Q: What is the target, and where is the site?

A: It is Cmr5, a bacterial protein associated with type III-B CRISPR systems. The site is mostly helical, mixing hydrophobic and polar side chains. The binder is a nanobody, numbered sequentially along its chain. All structures and binding outcomes here are computed, not measured.

Q: These are the starting sequences.

Target: MRGANIHLKNSLDKISEKTNPDYRNSIKESISAVECVAKKISDNKNDSLGGALDKIKGKTKIHPALERGFKQIYGYTSDSDGIRHALEAETNCDFEDAKFMLVSCSAFINYLVSKANKANIILDK

Nanobody: QVQLQESGGGLVQAGGSLRLSCAASGNSSFINLMGWYRQAPGKEREFVAAILRTGISAYADSVKGRFTISRDNAKNTVYLQMNSLKPEDTAVYYCASGLGDYWGQGTQVTVSS

Backbone model:
């Protein structure tokens, strides 16, 4: 959890900077926070979030459409459909985009931690 | 609908301290990200501090080391402890949810030299 908290703090710092806010890198930090948590849950080094959701699905149901939505929004990926890749190509990120991603990623991390705890997955670092 | 009520403003000598409170009521699911802003006469409203539900916080450079944002999630209340106050801290202070989705009415802080 410490690594994810560092990323969330960096994201908040970047959105809050008075003279040079960096909305794109705020979003990247928010997604990196999710990736940190997903790596601690997942057995799959090539798809940390997918692997994390697979382990959680073994203990409780997640609707397939919801799972696909989570991966598209929060997934750390190099493919052309991932939000991180799309944001690297996009020049028009604004405050509302960064705020949405910060709040959403923070809430999704709480979701992942809560689900992992119910499955007795240890997330200590 | 979220309602925000600030309190704790007032007149204080330079070097003094004040603690602002912001009580949130209504749908608490909107208060994950809370913040304080301020507006001095003739200036634009400016960011002061923000805090996530987890306690992770950020500050404007002008207040780092002097101001501390905190929250009590059980009470839906956010605080701003203001120490080592300076005349340039004089402003109306606003509590905000989502960094501007909902605003309180504001509380006046006046720092005399």
């Amino acid at each position: 959890m410490r690594g994810a908290n560092i990323h969330l703090k960096n994201s908040l710092d970047k959105i809050s900077e008075k003279t040079n806010p960096d909305y794109r890198n705020s979003i990247k930090e928010s997604i990196s926070a999710v990736e940190c948590v997903a790596k601690k849950i997942s057995d799959n080094k090539n798809d940390s979030l997918g692997g994390a959701l697979d382990k959680i699905k073994g203990k409780t149901k997640i609707h397939p459409a919801l799972e696909r939505g989570f991966k598209q929004i929060y997934g750390y990926t190099s493919d052309s459909d991932g939000i991180r890749h799309a944001l690297e190509a996009e020049t028009n990120c604004d405050f509302e985009d960064a705020k949405f991603m910060l709040v959403s990623c923070s809430a999704f991390i709480n979701y992942l931690v809560s689900k992992a705890n119910k499955a007795n997955i240890i997330l200590d670092k | 609908q979220v309602q925000l009520q600030e309190s704790g403003g007032g007149l204080v000598q330079a070097g003094g301290s004040l603690r602002l409170s912001c009580a949130a009521s209504g749908n608490s699911s909107f208060i994950n990200l809370m913040g304080w802003y301020r507006q001095a006469p003739g200036k634009e409203r400016e960011f002061v501090a923000a805090i996530l539900r987890t306690g992770i916080s950020a500050y404007a450079d002008s207040v780092k080391g002097r101001f501390t944002i905190s929250r009590d999630n059980a009470k839906n209340t956010v605080y701003l402890q203001m120490n080592s106050l300076k005349p340039e801290d004089t402003a109306v202070y606003y509590c905000a949810s989502g960094l501007g989705d909902y605003w309180g009415q504001g509380t006046q802080v006046t720092v005399s030299s």

How do they meet?

A: The nanobody's CDR1 lies against target V103, CDR2 covers the L8 to D13 stretch and L102, and CDR3 reaches F95 and K99. Framework E46 and F47 meet target K18 and S16.

Q: How does a nanobody mutant with N32->S, I56->D and S57->Y fare?

A: It is computed to be strongly unfavorable, with no reliable pose. I56 rests against target N5, L8 and K9, and aspartate may suit that partly hydrophobic spot poorly.

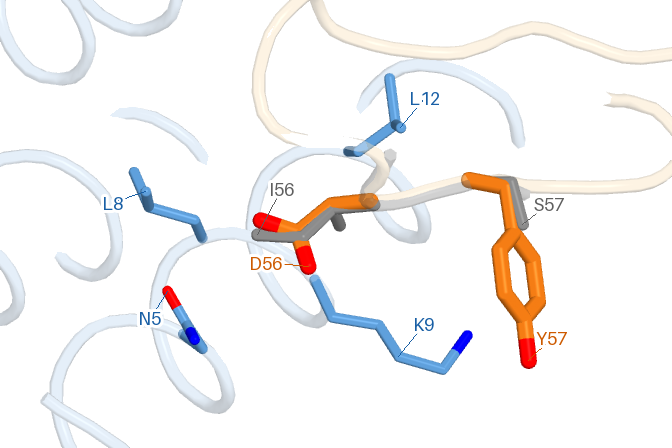
I56->D and S57->Y are overlaid on the starting pose near target L8 and K9, with old side chains gray, new ones orange and target residues blue. Throughout, dashed lines are the polar contacts of just the one model drawn; the description keeps to bonds found in a majority of the models.

Q: What about A50->R, L52->F and L99->V?

A: The modelled interface deteriorates sharply, and placement becomes uncertain. The original residues touch target L12, L102 and F95, respectively. A long, charged arginine beside L12 is one plausible problem.

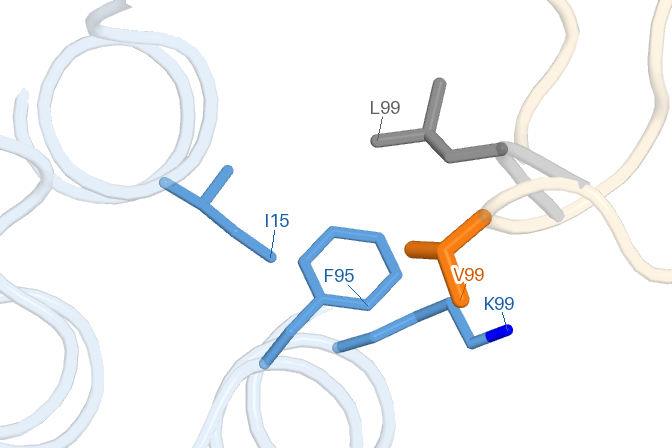
L99->V is overlaid on the starting pose near target F95 and K99.

Q: And L52->F, S57->A and A58->V, all in CDR2?

A: This is computed to be very unfavorable, without a dependable pose. Larger side chains may crowd target L102 at position 52, or L12 and D13 at 58.

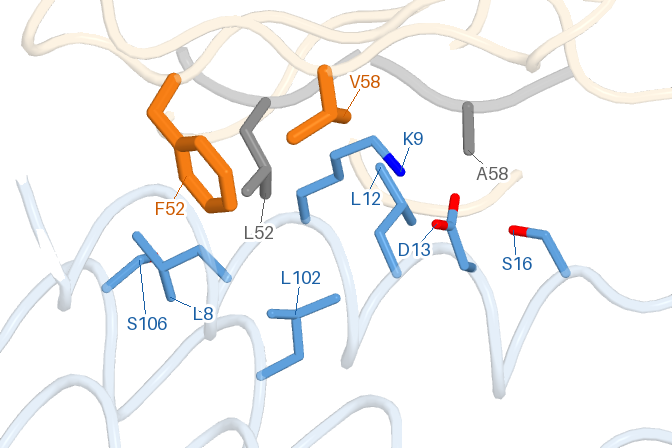
L52->F and A58->V appear with target L12, D13 and L102.

Q: What do L33->R, I56->L and G98->L do?

A: The modelled interface deteriorates greatly, leaving no trustworthy arrangement. Arginine puts charge where L33 meets target V103, and leucine adds bulk where G98's backbone hydrogen-bonds to target K99. Either could interfere.

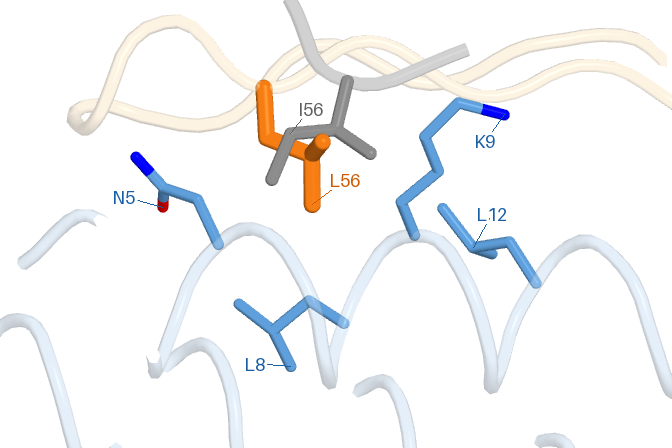
I56->L appears with target N5, L8 and K9.

Q: How about S57->K with L99->F?

A: The pair is computed to be highly unfavorable, with no settled pose. S57 grazes target K9, so lysine might be repelled, while phenylalanine changes the fit against target F95.

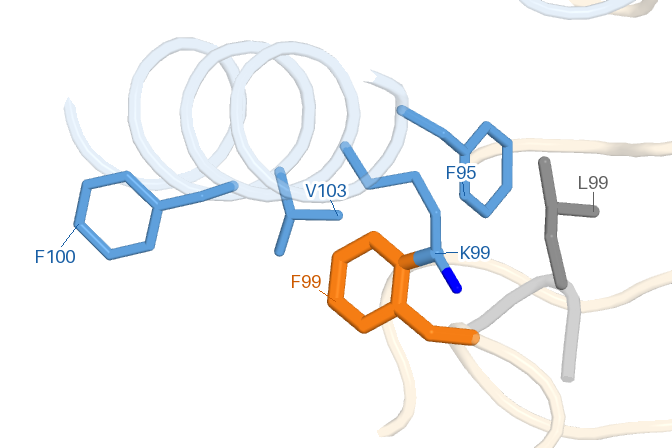
L99->F appears with target F95, K99 and V103.

Q: What follows from R53->I, T54->Q and S57->A?

A: The modelled interface improves greatly, making this the current lead. R53 and T54 had no steady contacts. Now I53 brushes target S106 and N110, while the longer Q54 hydrogen-bonds to both, including S106's backbone. A57's backbone bonds to target K9. Glutamine's reach probably helps, though no replacement is isolated.

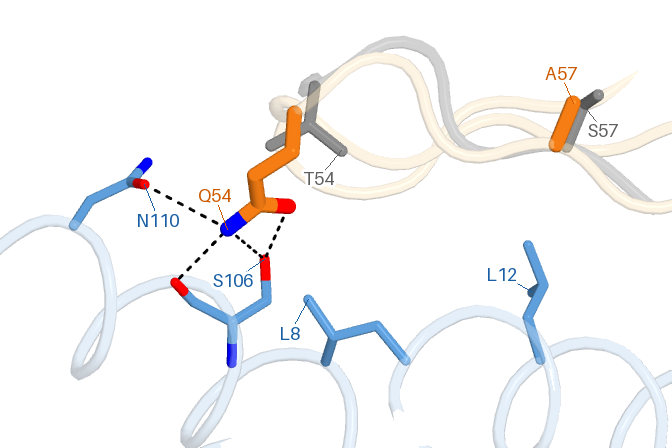
T54->Q and S57->A appear with target L12, S106 and N110.

Q: On that lead, what about I53->L and A58->G?

A: They are computed to be unfavorable. Without alanine's methyl group, position 58 only skims target L12 and D13, and L53 loses the light touch on S106. Hydrogen bonds from nanobody N32 to S106 and A57 to K9 also disappear.

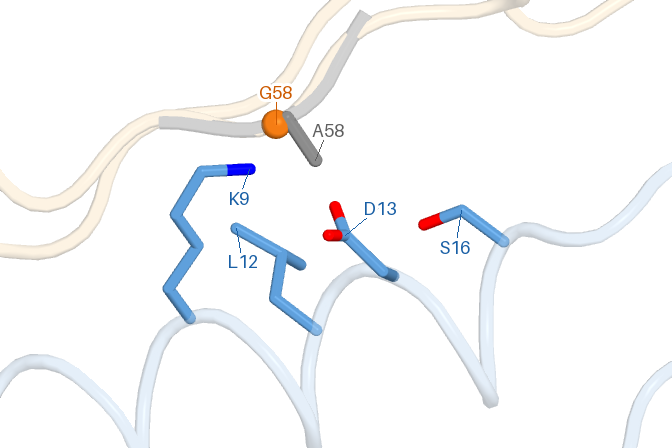
A58->G appears with target L12 and D13.

Q: And N32->D, Q54->D and G100->H?

A: The modelled interface deteriorates severely, and no credible pose emerges. N32 and Q54 both hydrogen-bond to target S106. Aspartates cannot donate side-chain hydrogen bonds and may repel each other there. G100 had no steady contact.

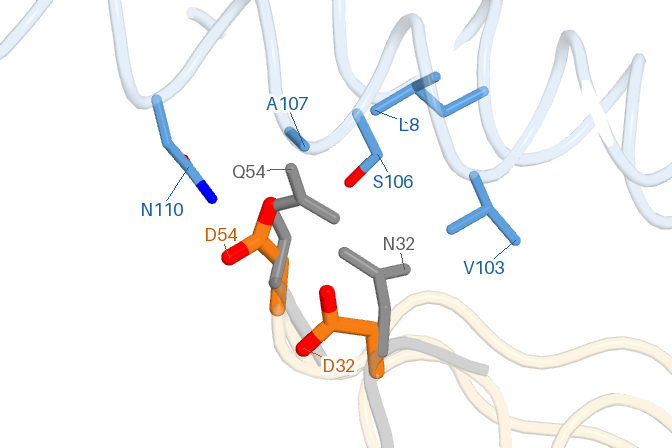
Q54->D and N32->D appear with target S106 and N110.

Q: What happens with N32->Q, I56->V and L99->F?

A: The computed effect is about neutral, so the current lead stays. Q32 adds packing on target A107 but drops the S106 hydrogen bond. V56 keeps isoleucine's partners, and F99 extends from target F95 to I15 and K99. Phenylalanine can evidently fit in this background, but the wider contact brings no net gain.

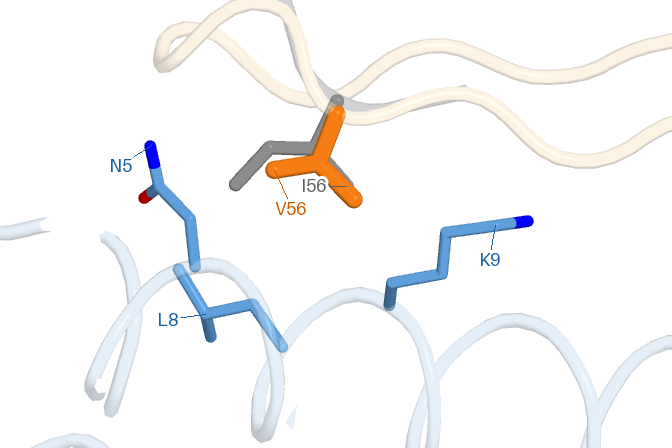
I56->V appears with target N5, L8 and K9.

Q: How do I53->H, I56->L and D101->S compare?

A: They are computed to be strongly unfavorable. Position 101 trades its salt bridge with target K99 for a hydrogen bond, L56 loses packing on K9, and H53 grazes only N110. Losing the charge pair plausibly contributes.

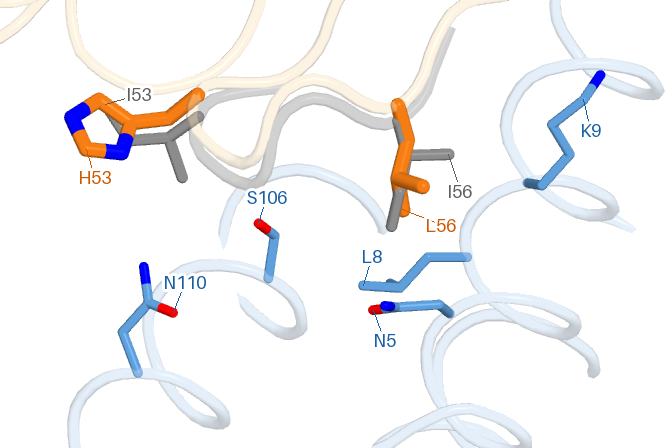
I56->L and I53->H appear with target L8, K9 and N110.

Q: What about A57->W with D101->E?

A: The modelled interface deteriorates. E101 preserves the salt bridge, but W57 packs against target K9 in place of the backbone hydrogen bond. Nanobody A50 and A58 lose packing on target L12 and D13, respectively, suggesting that the large ring displaces CDR2.

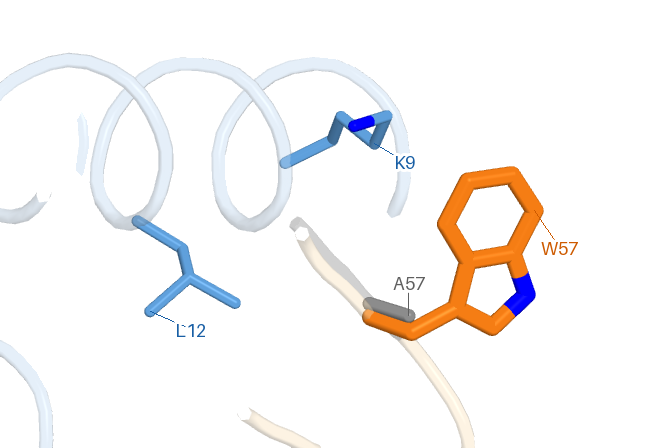
A57->W appears with target K9 and L12.

Q: And N32->I, L52->F and A57->D?

A: This mutant is computed to be very unfavorable and cannot be placed reliably. Isoleucine cannot keep N32's hydrogen bond to target S106, and a ring again replaces the leucine beside L102.

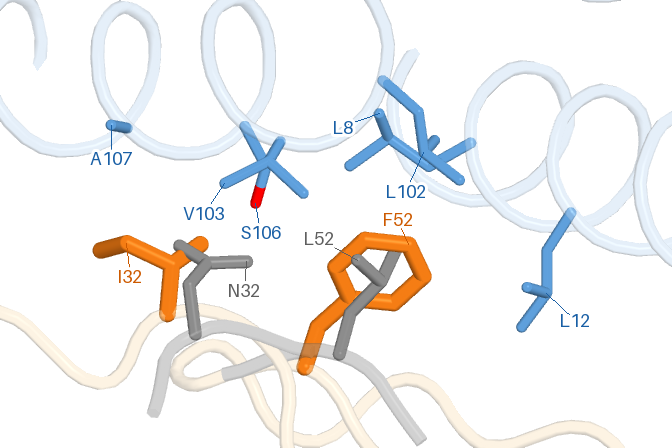
L52->F and N32->I appear with target L102, V103 and S106.

Q: What of N32->V, L52->Y and A58->L?

A: The modelled interface deteriorates sharply, with no convincing pose. Position 32 loses its amide, and positions 52 and 58 grow beside target L102 and L12. Every mutant with an aromatic 52 has fared this way, hinting at limited room, though each carries other replacements.

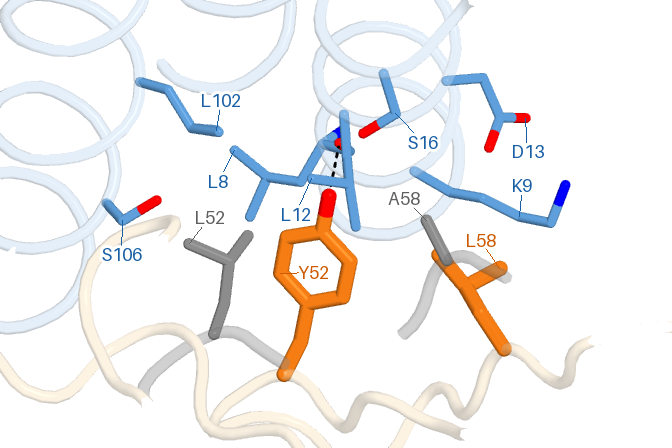
L52->Y and A58->L appear with target L12, D13 and L102.

Q: How does I56->V with A58->S fare?

A: It is computed to be favorable and becomes the current lead. V56 still meets target N5, L8 and K9. S58 retains packing on L12 and D13 and adds a hydrogen bond to D13, although nanobody A57's bond to K9 lapses. A small hydroxyl side chain seems suited to this acidic neighbor.

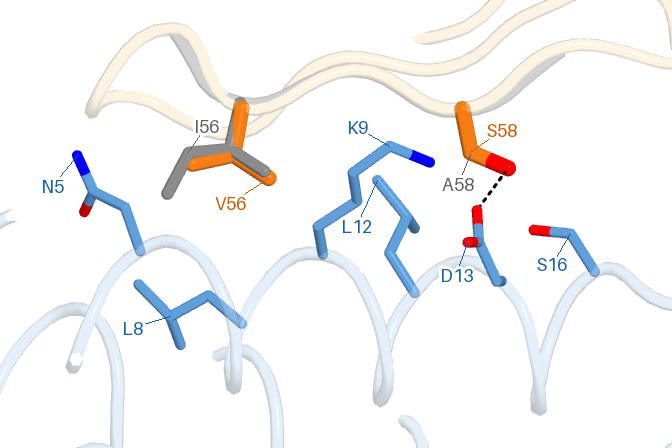
I56->V and A58->S appear with target L8, L12 and D13.

Q: From there, what do L52->V, G98->A and D101->R do?

A: The modelled interface deteriorates greatly. The shorter V52 gives up packing on target L8 and L102. A98 loses the backbone hydrogen bond to target K99, and R101 replaces the salt bridge with a like charge. Nanobody N32 also loses its hold on V103 and S106.

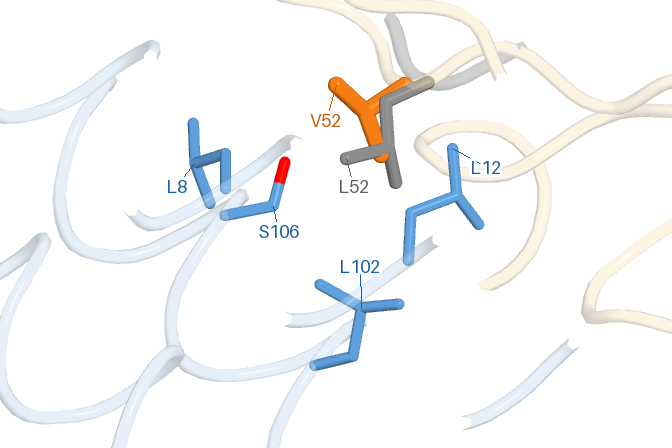
L52->V appears with target L8, L12 and L102.

Q: What about F30->G, N32->Q and G98->N?

A: The modelled interface improves, and this becomes the current lead. Q32 keeps target V103 and S106 and now hydrogen-bonds to N110 and A107's backbone too. N98 exchanges the K99 backbone bond for packing on V103, while nanobody L33 shifts from V103 to L12. S58 gains a bond to target S16, and A57 regains K9.

Position 30 has no steady contact before or after, so its role is unexplained. Q32 also appeared in the neutral mutant, so its value may depend on its companions.

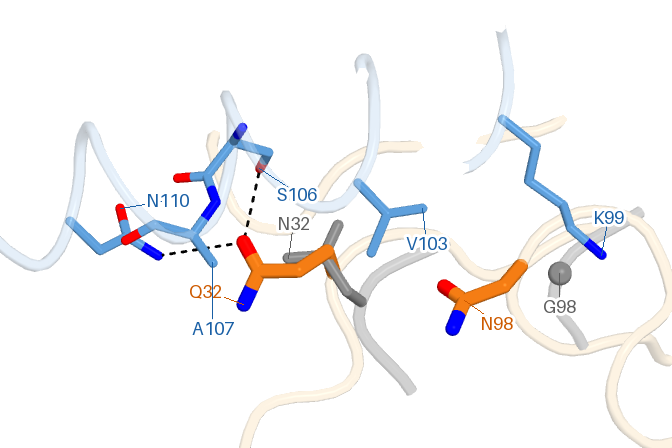
N32->Q and G98->N appear with target V103, S106 and N110.

Q: And I53->L, V56->I and N98->P?

A: They are computed to be highly unfavorable. P98 packs against and hydrogen-bonds to target K99, and I56 keeps valine's partners. However, L53 no longer brushes S106, Q32 loses its S106 packing and A107 bond, and L33 moves from L12 back to V103. These shifts only partly explain so large a decline.

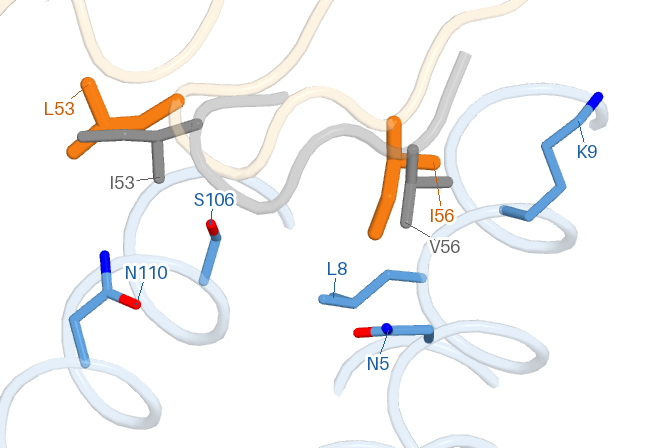
V56->I and I53->L appear with target L8, K9 and N110.

Q: Which design is best overall?

A: It carries F30->G, N32->Q, R53->I, T54->Q, I56->V, S57->A, A58->S and G98->N. Its modelled interface is confident and greatly improved over the start.

Final nanobody: QVQLQESGGGLVQAGGSLRLSCAASGNSSGIQLMGWYRQAPGKEREFVAAILIQGVASYADSVKGRFTISRDNAKNTVYLQMNSLKPEDTAVYYCASNLGDYWGQGTQVTVSS

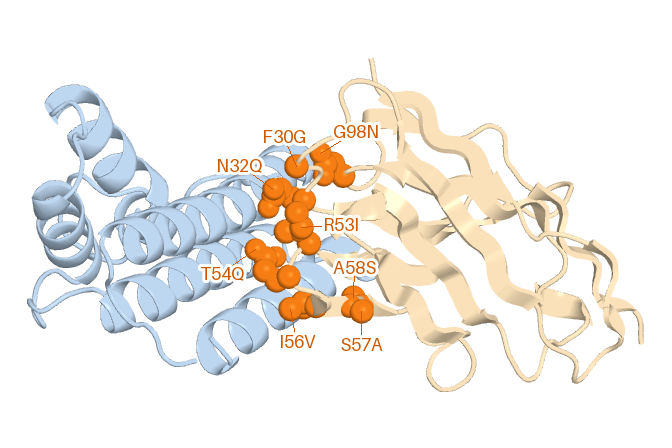
The final complex shows the target in pale blue, the nanobody in pale orange and changed side chains as orange spheres.

Q: What does this target want from a binder?

A: The predictions favor hydrophobic packing bordered by polar contacts. Nanobody L33, A50, L52 and V56 cover target L8, L12 and L102, while L99 meets I15 and F95, and N98 meets V103. Neutral amides at 32 and 54 reach target S106 and N110, with isoleucine alongside at 53. Small residues suit 57 and 58, with serine at 58 bonding to target D13 and S16. Acidic residues at 46 and 101 pair with target K18 and K99.

The predictions disfavor mutants with aromatic or shortened side chains at 52, bulk at 57 or 58, aspartates at 32 and 54, or no negative charge at 101. Because the replacements come in groups, these preferences remain inferences.